Reshaping a nanobody against a bacterial HicB protein

The starting design is a 115-residue nanobody that sits with its three binding loops, the CDRs, against a helix and the neighboring strands and loops of a bacterial HicB family protein. Every structure here is computed, and each verdict on binding is a prediction drawn from a modeled interface, with nothing measured.

The target: MKKYSINIIYSEEDEGYIATVPEFPGLSAYGETPEEAIEEAQMALKGFIEVFKEDGCKIPAPQTFESYSGQTRLRLPKNLHAKLSKQAEREGVSLNTYMVQLLSENHIKYQIQPFQGITKEKITK

The starting nanobody: QVQLVESGGGLVQAGGSLRLSCAASGFTFPIFFAAWYRQAPGKEREWVAAIIWSDGITKYADSVKGRFTISRDNAKNTVYLQMNSLKPEDTAVYYCYVFAGREYWGQGTQVTVSA

This is the structural model for those sequences.
Amino acid sequence: MKKYSINIIYSEEDEGYIATVPEFPGLSAYGETPEEAIEEAQMALKGFIEVFKEDGCKIPAPQTFESYSGQTRLRLPKNLHAKLSKQAEREGVSLNTYMVQLLSENHIKYQIQPFQGITKEKITK
Amino acid sequence: QVQLVESGGGLVQAGGSLRLSCAASGFTFPIFFAAWYRQAPGKEREWVAAIIWSDGITKYADSVKGRFTISRDNAKNTVYLQMNSLKPEDTAVYYCYVFAGREYWGQGTQVTVSA
Repeated sequence: MKKYSINIIYSEEDEGYIATVPEFPGLSAYGETPEEAIEEAQMALKGFIEVFKEDGCKIPAPQTFESYSGQTRLRLPKNLHAKLSKQAEREGVSLNTYMVQLLSENHIKYQIQPFQGITKEKITK
Repeated sequence: QVQLVESGGGLVQAGGSLRLSCAASGFTFPIFFAAWYRQAPGKEREWVAAIIWSDGITKYADSVKGRFTISRDNAKNTVYLQMNSLKPEDTAVYYCYVFAGREYWGQGTQVTVSA
């Protein structure tokens, strides 16, 4: 069996846990506990794959460790957390949006100047 | 409460046609995919046809290809099975299956094909 990752999120609206599988955007499995949501997601995957695995059906390959969800966790010093939160509020955006903006701007900055000094070569695109 | 209601079964002569409907109600999650299964007396339940809800891609068991057509009406949350050129071997209880947050099964509708 192919190894698919399962994401679990608590939903306040649904008062329970939602399991999703990145490779299958239409799959949302629900449970009152995380274990139930995972079981439902696994049943959906198993049923779907058993029916559609043949004849060139669109069964996506599992994401590898080289595939990224776009989600990660950060632990921030309290002072930094407060400063970023206040600035996001001033700009009328979420803390997450503000941090993504900062990361994007600084990431681009380092991409433009990765070999300052001896070698002035662009990174091969 | 989530409900799957099958209809359209009955008695038909060989070579005839039937259209099964499965109306789904009470779902709070989008339908991922739907399928029809059948179980003849003394046999195990077997998969017949399936449809991916989002794009309508279909799949059929070899025994029914070219004779059966699965379809869905997104607005009515209803899945259909058009059964043409029916054979006595198609006699079975037909069950609707839907995955929407969880898996759901209908109660079944009897299809009987007389020689």

Residues are numbered sequentially along each chain, without an antibody numbering scheme. In CDR1, Phe29, Phe32 and Phe33 present aromatic rings to the target. CDR2 and framework residue Trp47 cover the target's Val51 and Phe52, while CDR3 runs alongside the strand holding the target's Tyr30 and reaches its Glu40. Each mutant is built on and compared with the template, meaning the best design so far. Substitutions always refer to the nanobody.

What does A50R do in CDR2? The mutant is predicted to bind far worse. Ala50 rests against the target's Phe52, and with arginine there the model cannot place the nanobody with confidence. A long, charged side chain probably has no room in this small nonpolar space.

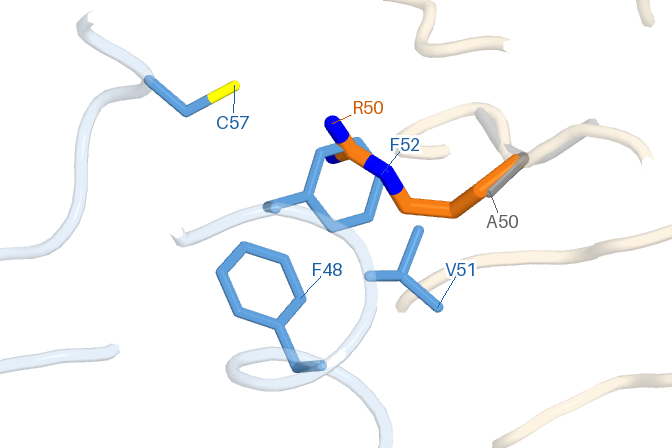
A50R laid onto the template's pose near target Phe48, Val51 and Phe52, with the old side chain in gray, the new one in orange and target residues in blue. Only one of the repeated predictions is pictured each time, with dashes for its possible hydrogen bonds; only those that persist from model to model count as bonds in the text.

How does F33L+I57E fare, with one substitution in CDR1 and one in CDR2? It is expected to be a much weaker binder. Phe33 lies against the target's Gly47 and Phe48, Ile57 only grazes its Phe52, and the mutant has no reliable pose. Losing the ring or adding a charge beside a hydrophobic patch could each be responsible.

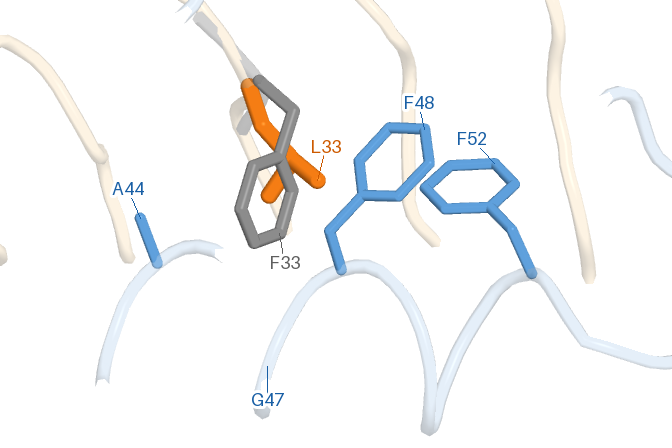
F33L laid onto the template's pose, with target Ala44, Gly47, Phe48 and Phe52.

What about F29W in CDR1? This substitution is expected to hurt badly. Phe29 nestles among the target's Asp14, Ile18 and Tyr30, whereas the tryptophan version finds no convincing placement. The site may accept a phenyl ring but not the wider indole.

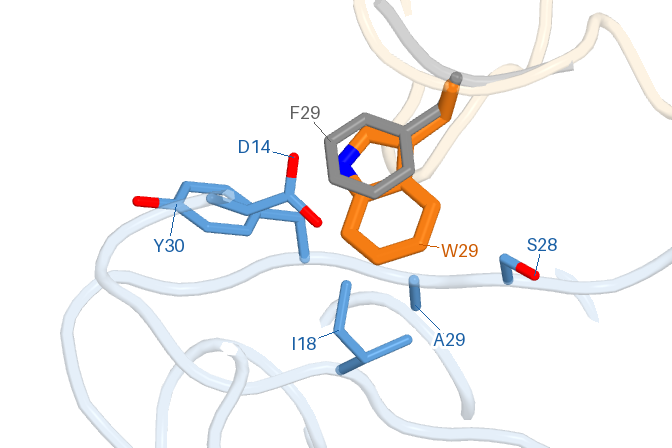
F29W laid onto the template's pose, with target Asp14, Ile18 and Tyr30.

Further along CDR1, what comes of F32S? It is predicted to be harmless, though no improvement. Phe32 fits against the target's Phe24, Gly26, Leu27 and Phe48. Serine keeps the contact with Phe48 and hydrogen bonds to the backbone of the target's Gly26 and Ser28, which may make up for the lost ring.

The surrounding contacts shift too. Phe33 reaches the target's Ala44, and Ile52 and Ile57 meet its Val51, while Trp47 and Ala50 lose their contacts and Lys59 loses a hydrogen bond. The template stays as it is.

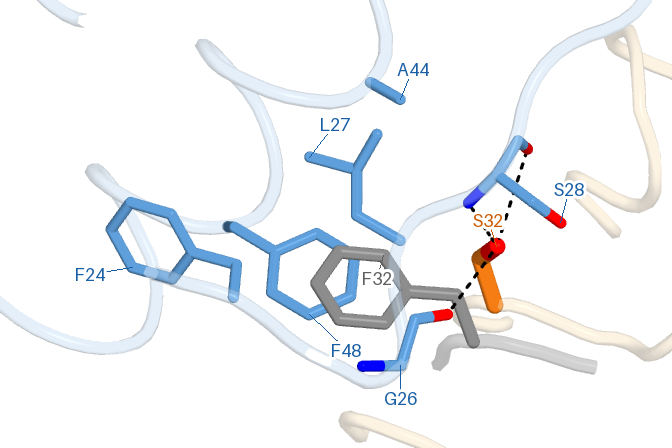
F32S with target Phe24, Gly26, Leu27, Ser28 and Phe48.

Does R102K in CDR3 make a difference? The mutant is predicted to bind better, and it becomes the template. Lysine lies against the target's Tyr30 and Glu40 just as arginine does, so the contacts do not explain the gain. Both bring a positive charge to an acidic area, and the slimmer lysine may simply fit more easily.

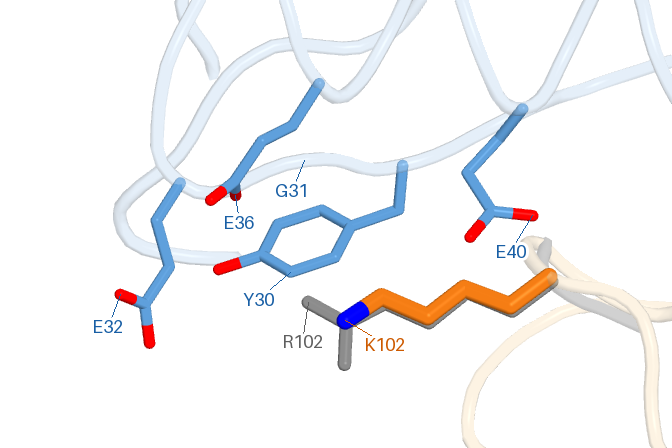
R102K with target Tyr30, Glu36 and Glu40.

What happens with G26Y+D55F, in CDR1 and CDR2? The pair is predicted to be very harmful. Neither the nanobody's Gly26 nor its Asp55 has a steady target contact, yet the mutant's pose becomes uncertain. Large rings might disturb the loops' shapes, but the contacts offer no explanation, and neither substitution can be singled out.

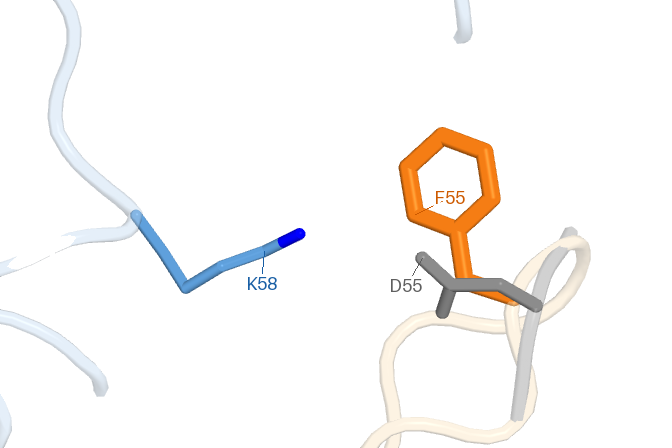
D55F laid onto the template's pose, with target Lys58.

How does CDR1 respond to F33S? Predicted binding is far worse. Phe33 covers the target's Gly47 and Phe48, and the serine mutant has no dependable pose. Glycine leaves a flat spot on a helix that a ring can lie over, and serine is probably too small and polar to do that job. Losing this ring may also have been enough to sink F33L+I57E.

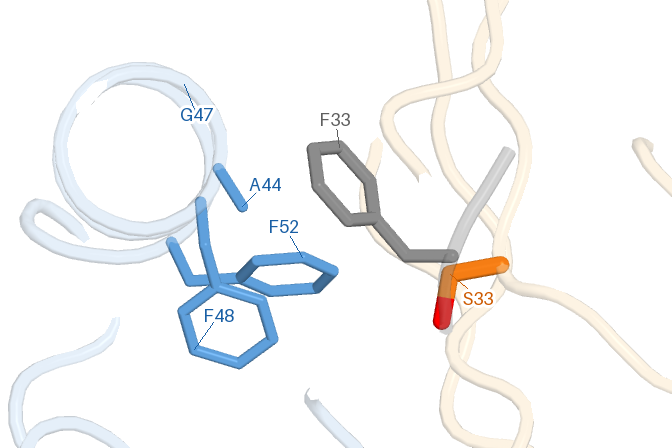
F33S laid onto the template's pose, with target Ala44, Gly47, Phe48 and Phe52.

What is the effect of I52L+F99Q, in CDR2 and CDR3? This mutant is expected to bind much more weakly. Ile52 sits against the target's Phe48 and Phe52, and Phe99 against its Ala29, Glu40 and Ala44. With both replaced, the model settles on no trustworthy arrangement. Two largely nonpolar contacts change at once, so their shares of the loss are unclear.

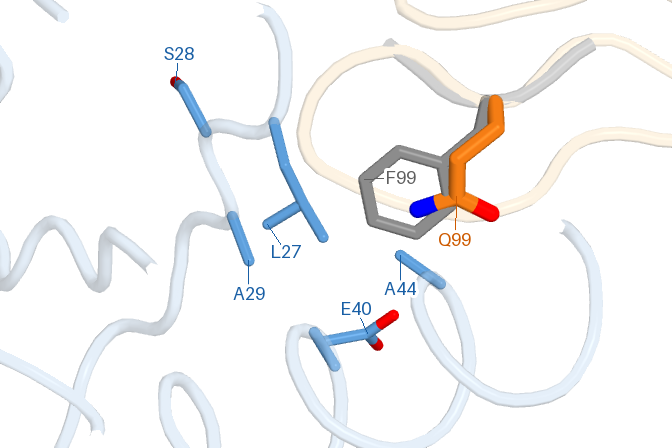
F99Q with target Leu27, Ala29, Glu40 and Ala44.

And F32M in CDR1? It is expected to hurt severely. In the current template, Phe32 touches the target's Ala44 as well as Phe24, Gly26, Leu27 and Phe48, while methionine leaves the pose unresolved. Since serine was tolerated, lost bulk cannot be the whole story. Methionine may offer neither a ring's flat face nor serine's hydrogen bonds.

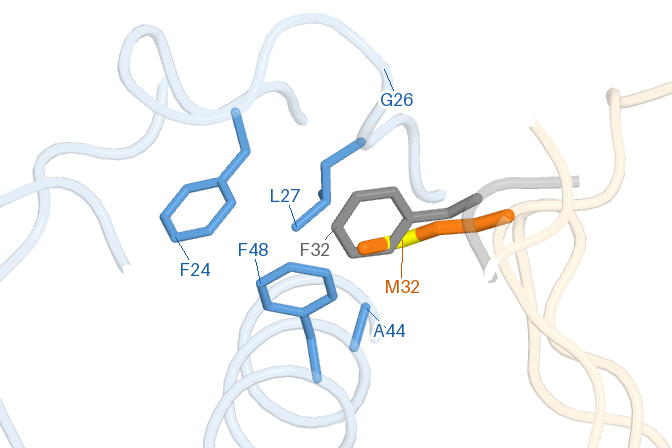
F32M with target Phe24, Gly26, Leu27, Ala44 and Phe48.

What does G26D do at the start of CDR1? Predicted binding is about the same, and the template is kept. Neither glycine nor aspartate holds a steady contact with the target. The position evidently does not require glycine, though that leaves open how well it takes a tyrosine.

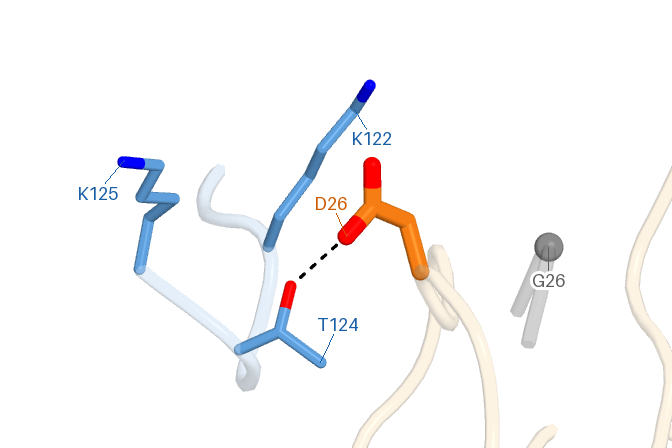
G26D with target Lys122, Thr124 and Lys125.

Does I51L in CDR2 matter? It is predicted to be harmless but brings no gain, so it is not carried forward. Isoleucine and leucine both just brush the target's Phe52. Exchanging similar side chains so far out of the way probably changes little that the target encounters.

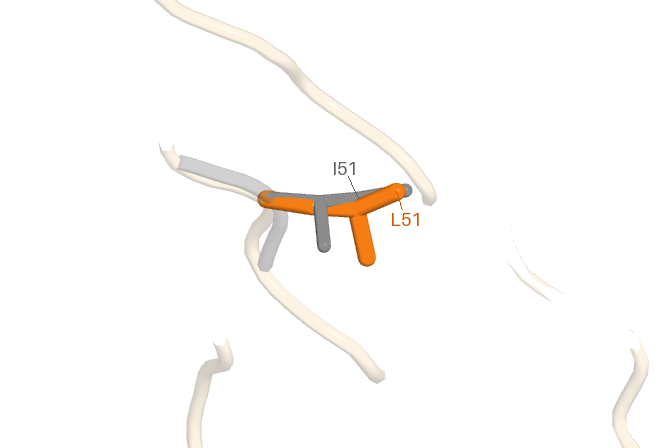
I51L, with no target residue close enough to be drawn.

Where does F32W+K59I lead, in CDR1 and CDR2? The mutant is expected to be a stronger binder and takes over as the template. Trp32 meets the same target residues as Phe32, namely Phe24, Gly26, Leu27, Ala44 and Phe48, and its larger ring may fill that space more fully.

Lys59 hydrogen bonds to the backbone of the target's Val51 and lies along its Phe52, Glu54 and Asp55. Ile59 gives up that bond and the Asp55 contact, and presses on Val51, Phe52 and Glu54. This comparison alone cannot divide the credit between the substitutions.

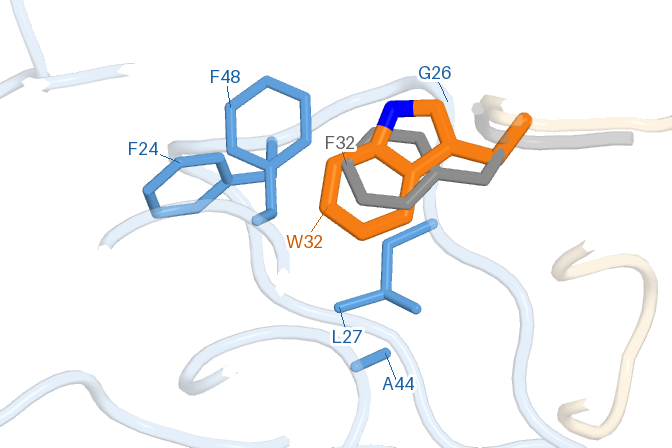
F32W with target Phe24, Gly26, Leu27, Ala44 and Phe48.

How does I52L fare by itself in CDR2? It is predicted to bind worse. Ile52 spans the target's Phe48 and Phe52, but leucine reaches only Phe52, and a new salt bridge from the nanobody's Lys65 to the target's Asp55 does not make up for it. Isoleucine's branch close to the backbone seems to suit this spot. The steeper drop with I52L+F99Q suggests that F99Q also hurt, although the templates differ.

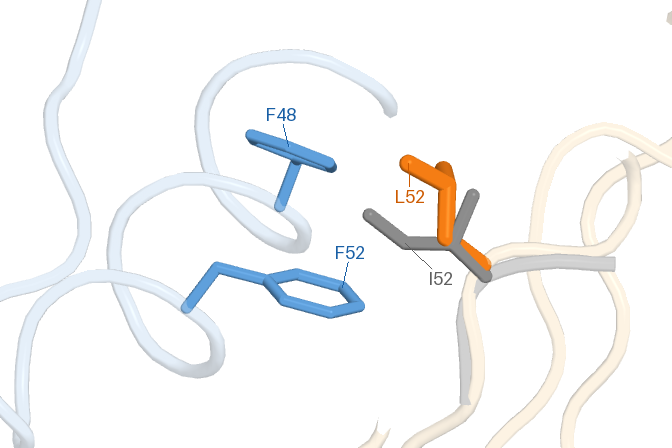
I52L with target Phe48 and Phe52.

What about I59F+G101L, in CDR2 and CDR3? The combination is predicted to be highly harmful, and no credible pose emerges. Ile59 lies on the target's Val51, Phe52 and Glu54, while Gly101 forms backbone hydrogen bonds with the backbone of its Ser28 and Tyr30. A leucine side chain could obstruct that close pairing, but crowding by Phe59 is also possible.

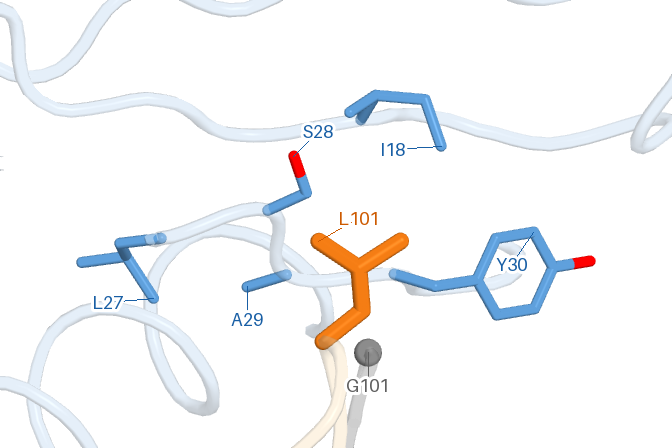
G101L laid onto the template's pose, with target Ile18, Leu27, Ser28, Ala29 and Tyr30.

What happens when W32F restores the original CDR1 residue? The mutant is predicted to bind far worse. Phenylalanine keeps the target's Phe24, Gly26, Leu27 and Phe48 but loses Ala44, a modest change for so large a drop. Because Ile59 is still present, this isolates tryptophan as important to the template. It also suggests that K59I gives no benefit without it.

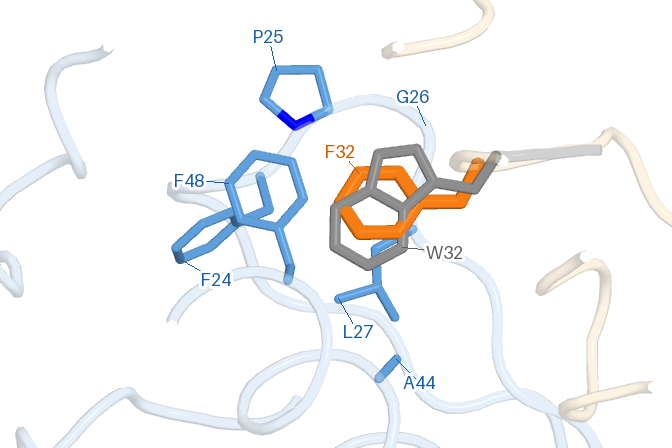
W32F with target Phe24, Gly26, Leu27, Ala44 and Phe48.

How does E103R in CDR3 turn out? It is predicted to be helpful, and the mutant becomes the template. Both residues hydrogen bond through their backbone to the target's Glu40 and touch its Met43, but arginine adds a salt bridge to Glu40. Turning a like charge into an opposite one beside this acidic helix is the likely reason. Elsewhere, Phe33 gains contact with the target's Val51 and Ala50 loses contact with its Phe52.

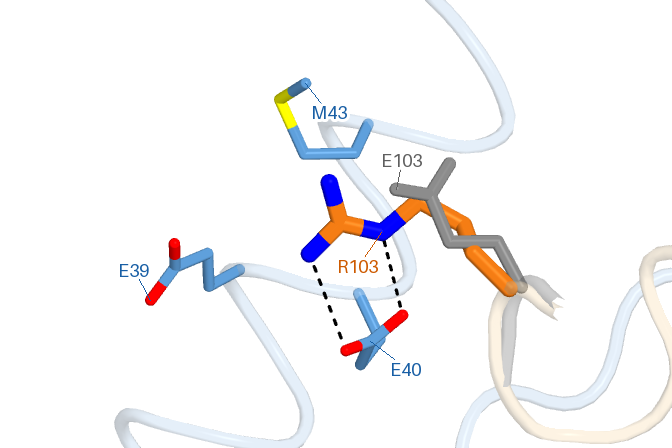
E103R with target Glu39, Glu40 and Met43.

What does F99K do in the same loop? It is expected to make a far weaker binder. Phe99 sits among the target's Leu27, Ala29, Glu40 and Ala44, and with lysine the model loses confidence in the pose. Despite the nearby glutamate, this site is mostly nonpolar and probably needs the ring more than a charge, which also fits the F99Q pair.

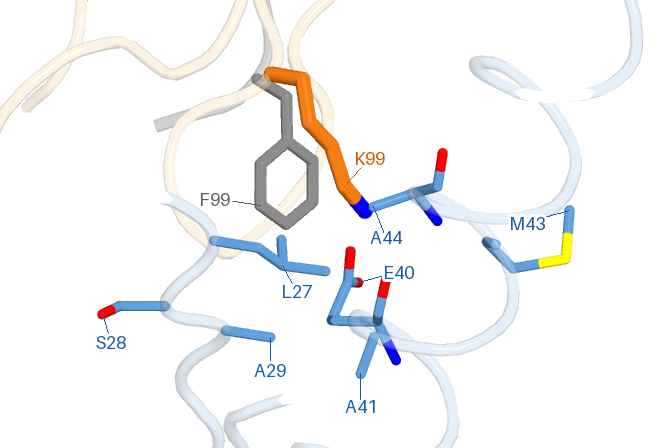
F99K laid onto the template's pose, with target Leu27, Ala29, Glu40 and Ala44.

The best design overall carries F32W+K59I+R102K+E103R. It has a confidently modeled interface and is predicted to bind far better than the starting nanobody.

Its sequence: QVQLVESGGGLVQAGGSLRLSCAASGFTFPIWFAAWYRQAPGKEREWVAAIIWSDGITIYADSVKGRFTISRDNAKNTVYLQMNSLKPEDTAVYYCYVFAGKRYWGQGTQVTVSA

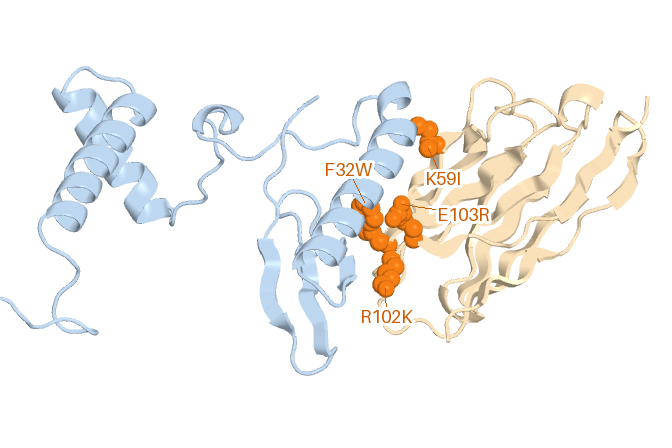
The whole final complex, with the target in pale blue, the nanobody in pale orange and the side chains that differ from the start as orange spheres.

Against this target, the predictions favor an aromatic core with positive charge at its edge. The nanobody does best with Phe29 on the target's Ile18 and Tyr30, Trp32 among its Phe24, Leu27 and Phe48, Phe33 on its Phe48, and Phe99 between its Ala29 and Ala44. Ile52 suits the target's Phe48 and Phe52, with Trp47 and Ile59 covering nearby Val51, though Ile59 has no demonstrated benefit of its own. In CDR3, Gly101 pairs with the target's strand, while Lys102 and Arg103 form salt bridges to its Glu36 and Glu40 in the final model.

The predictions argue against extra bulk at nanobody position 29, a long charged residue at 50, leucine at 52, methionine at 32, and giving up the rings at 33 or 99. Mutants with large side chains at 26 and 55, or at 59 and 101, are also predicted to bind much worse, though only as pairs were they tried. Positive charge is favored at 102 and 103, beside the target's glutamates, and disfavored at the nonpolar sites tested.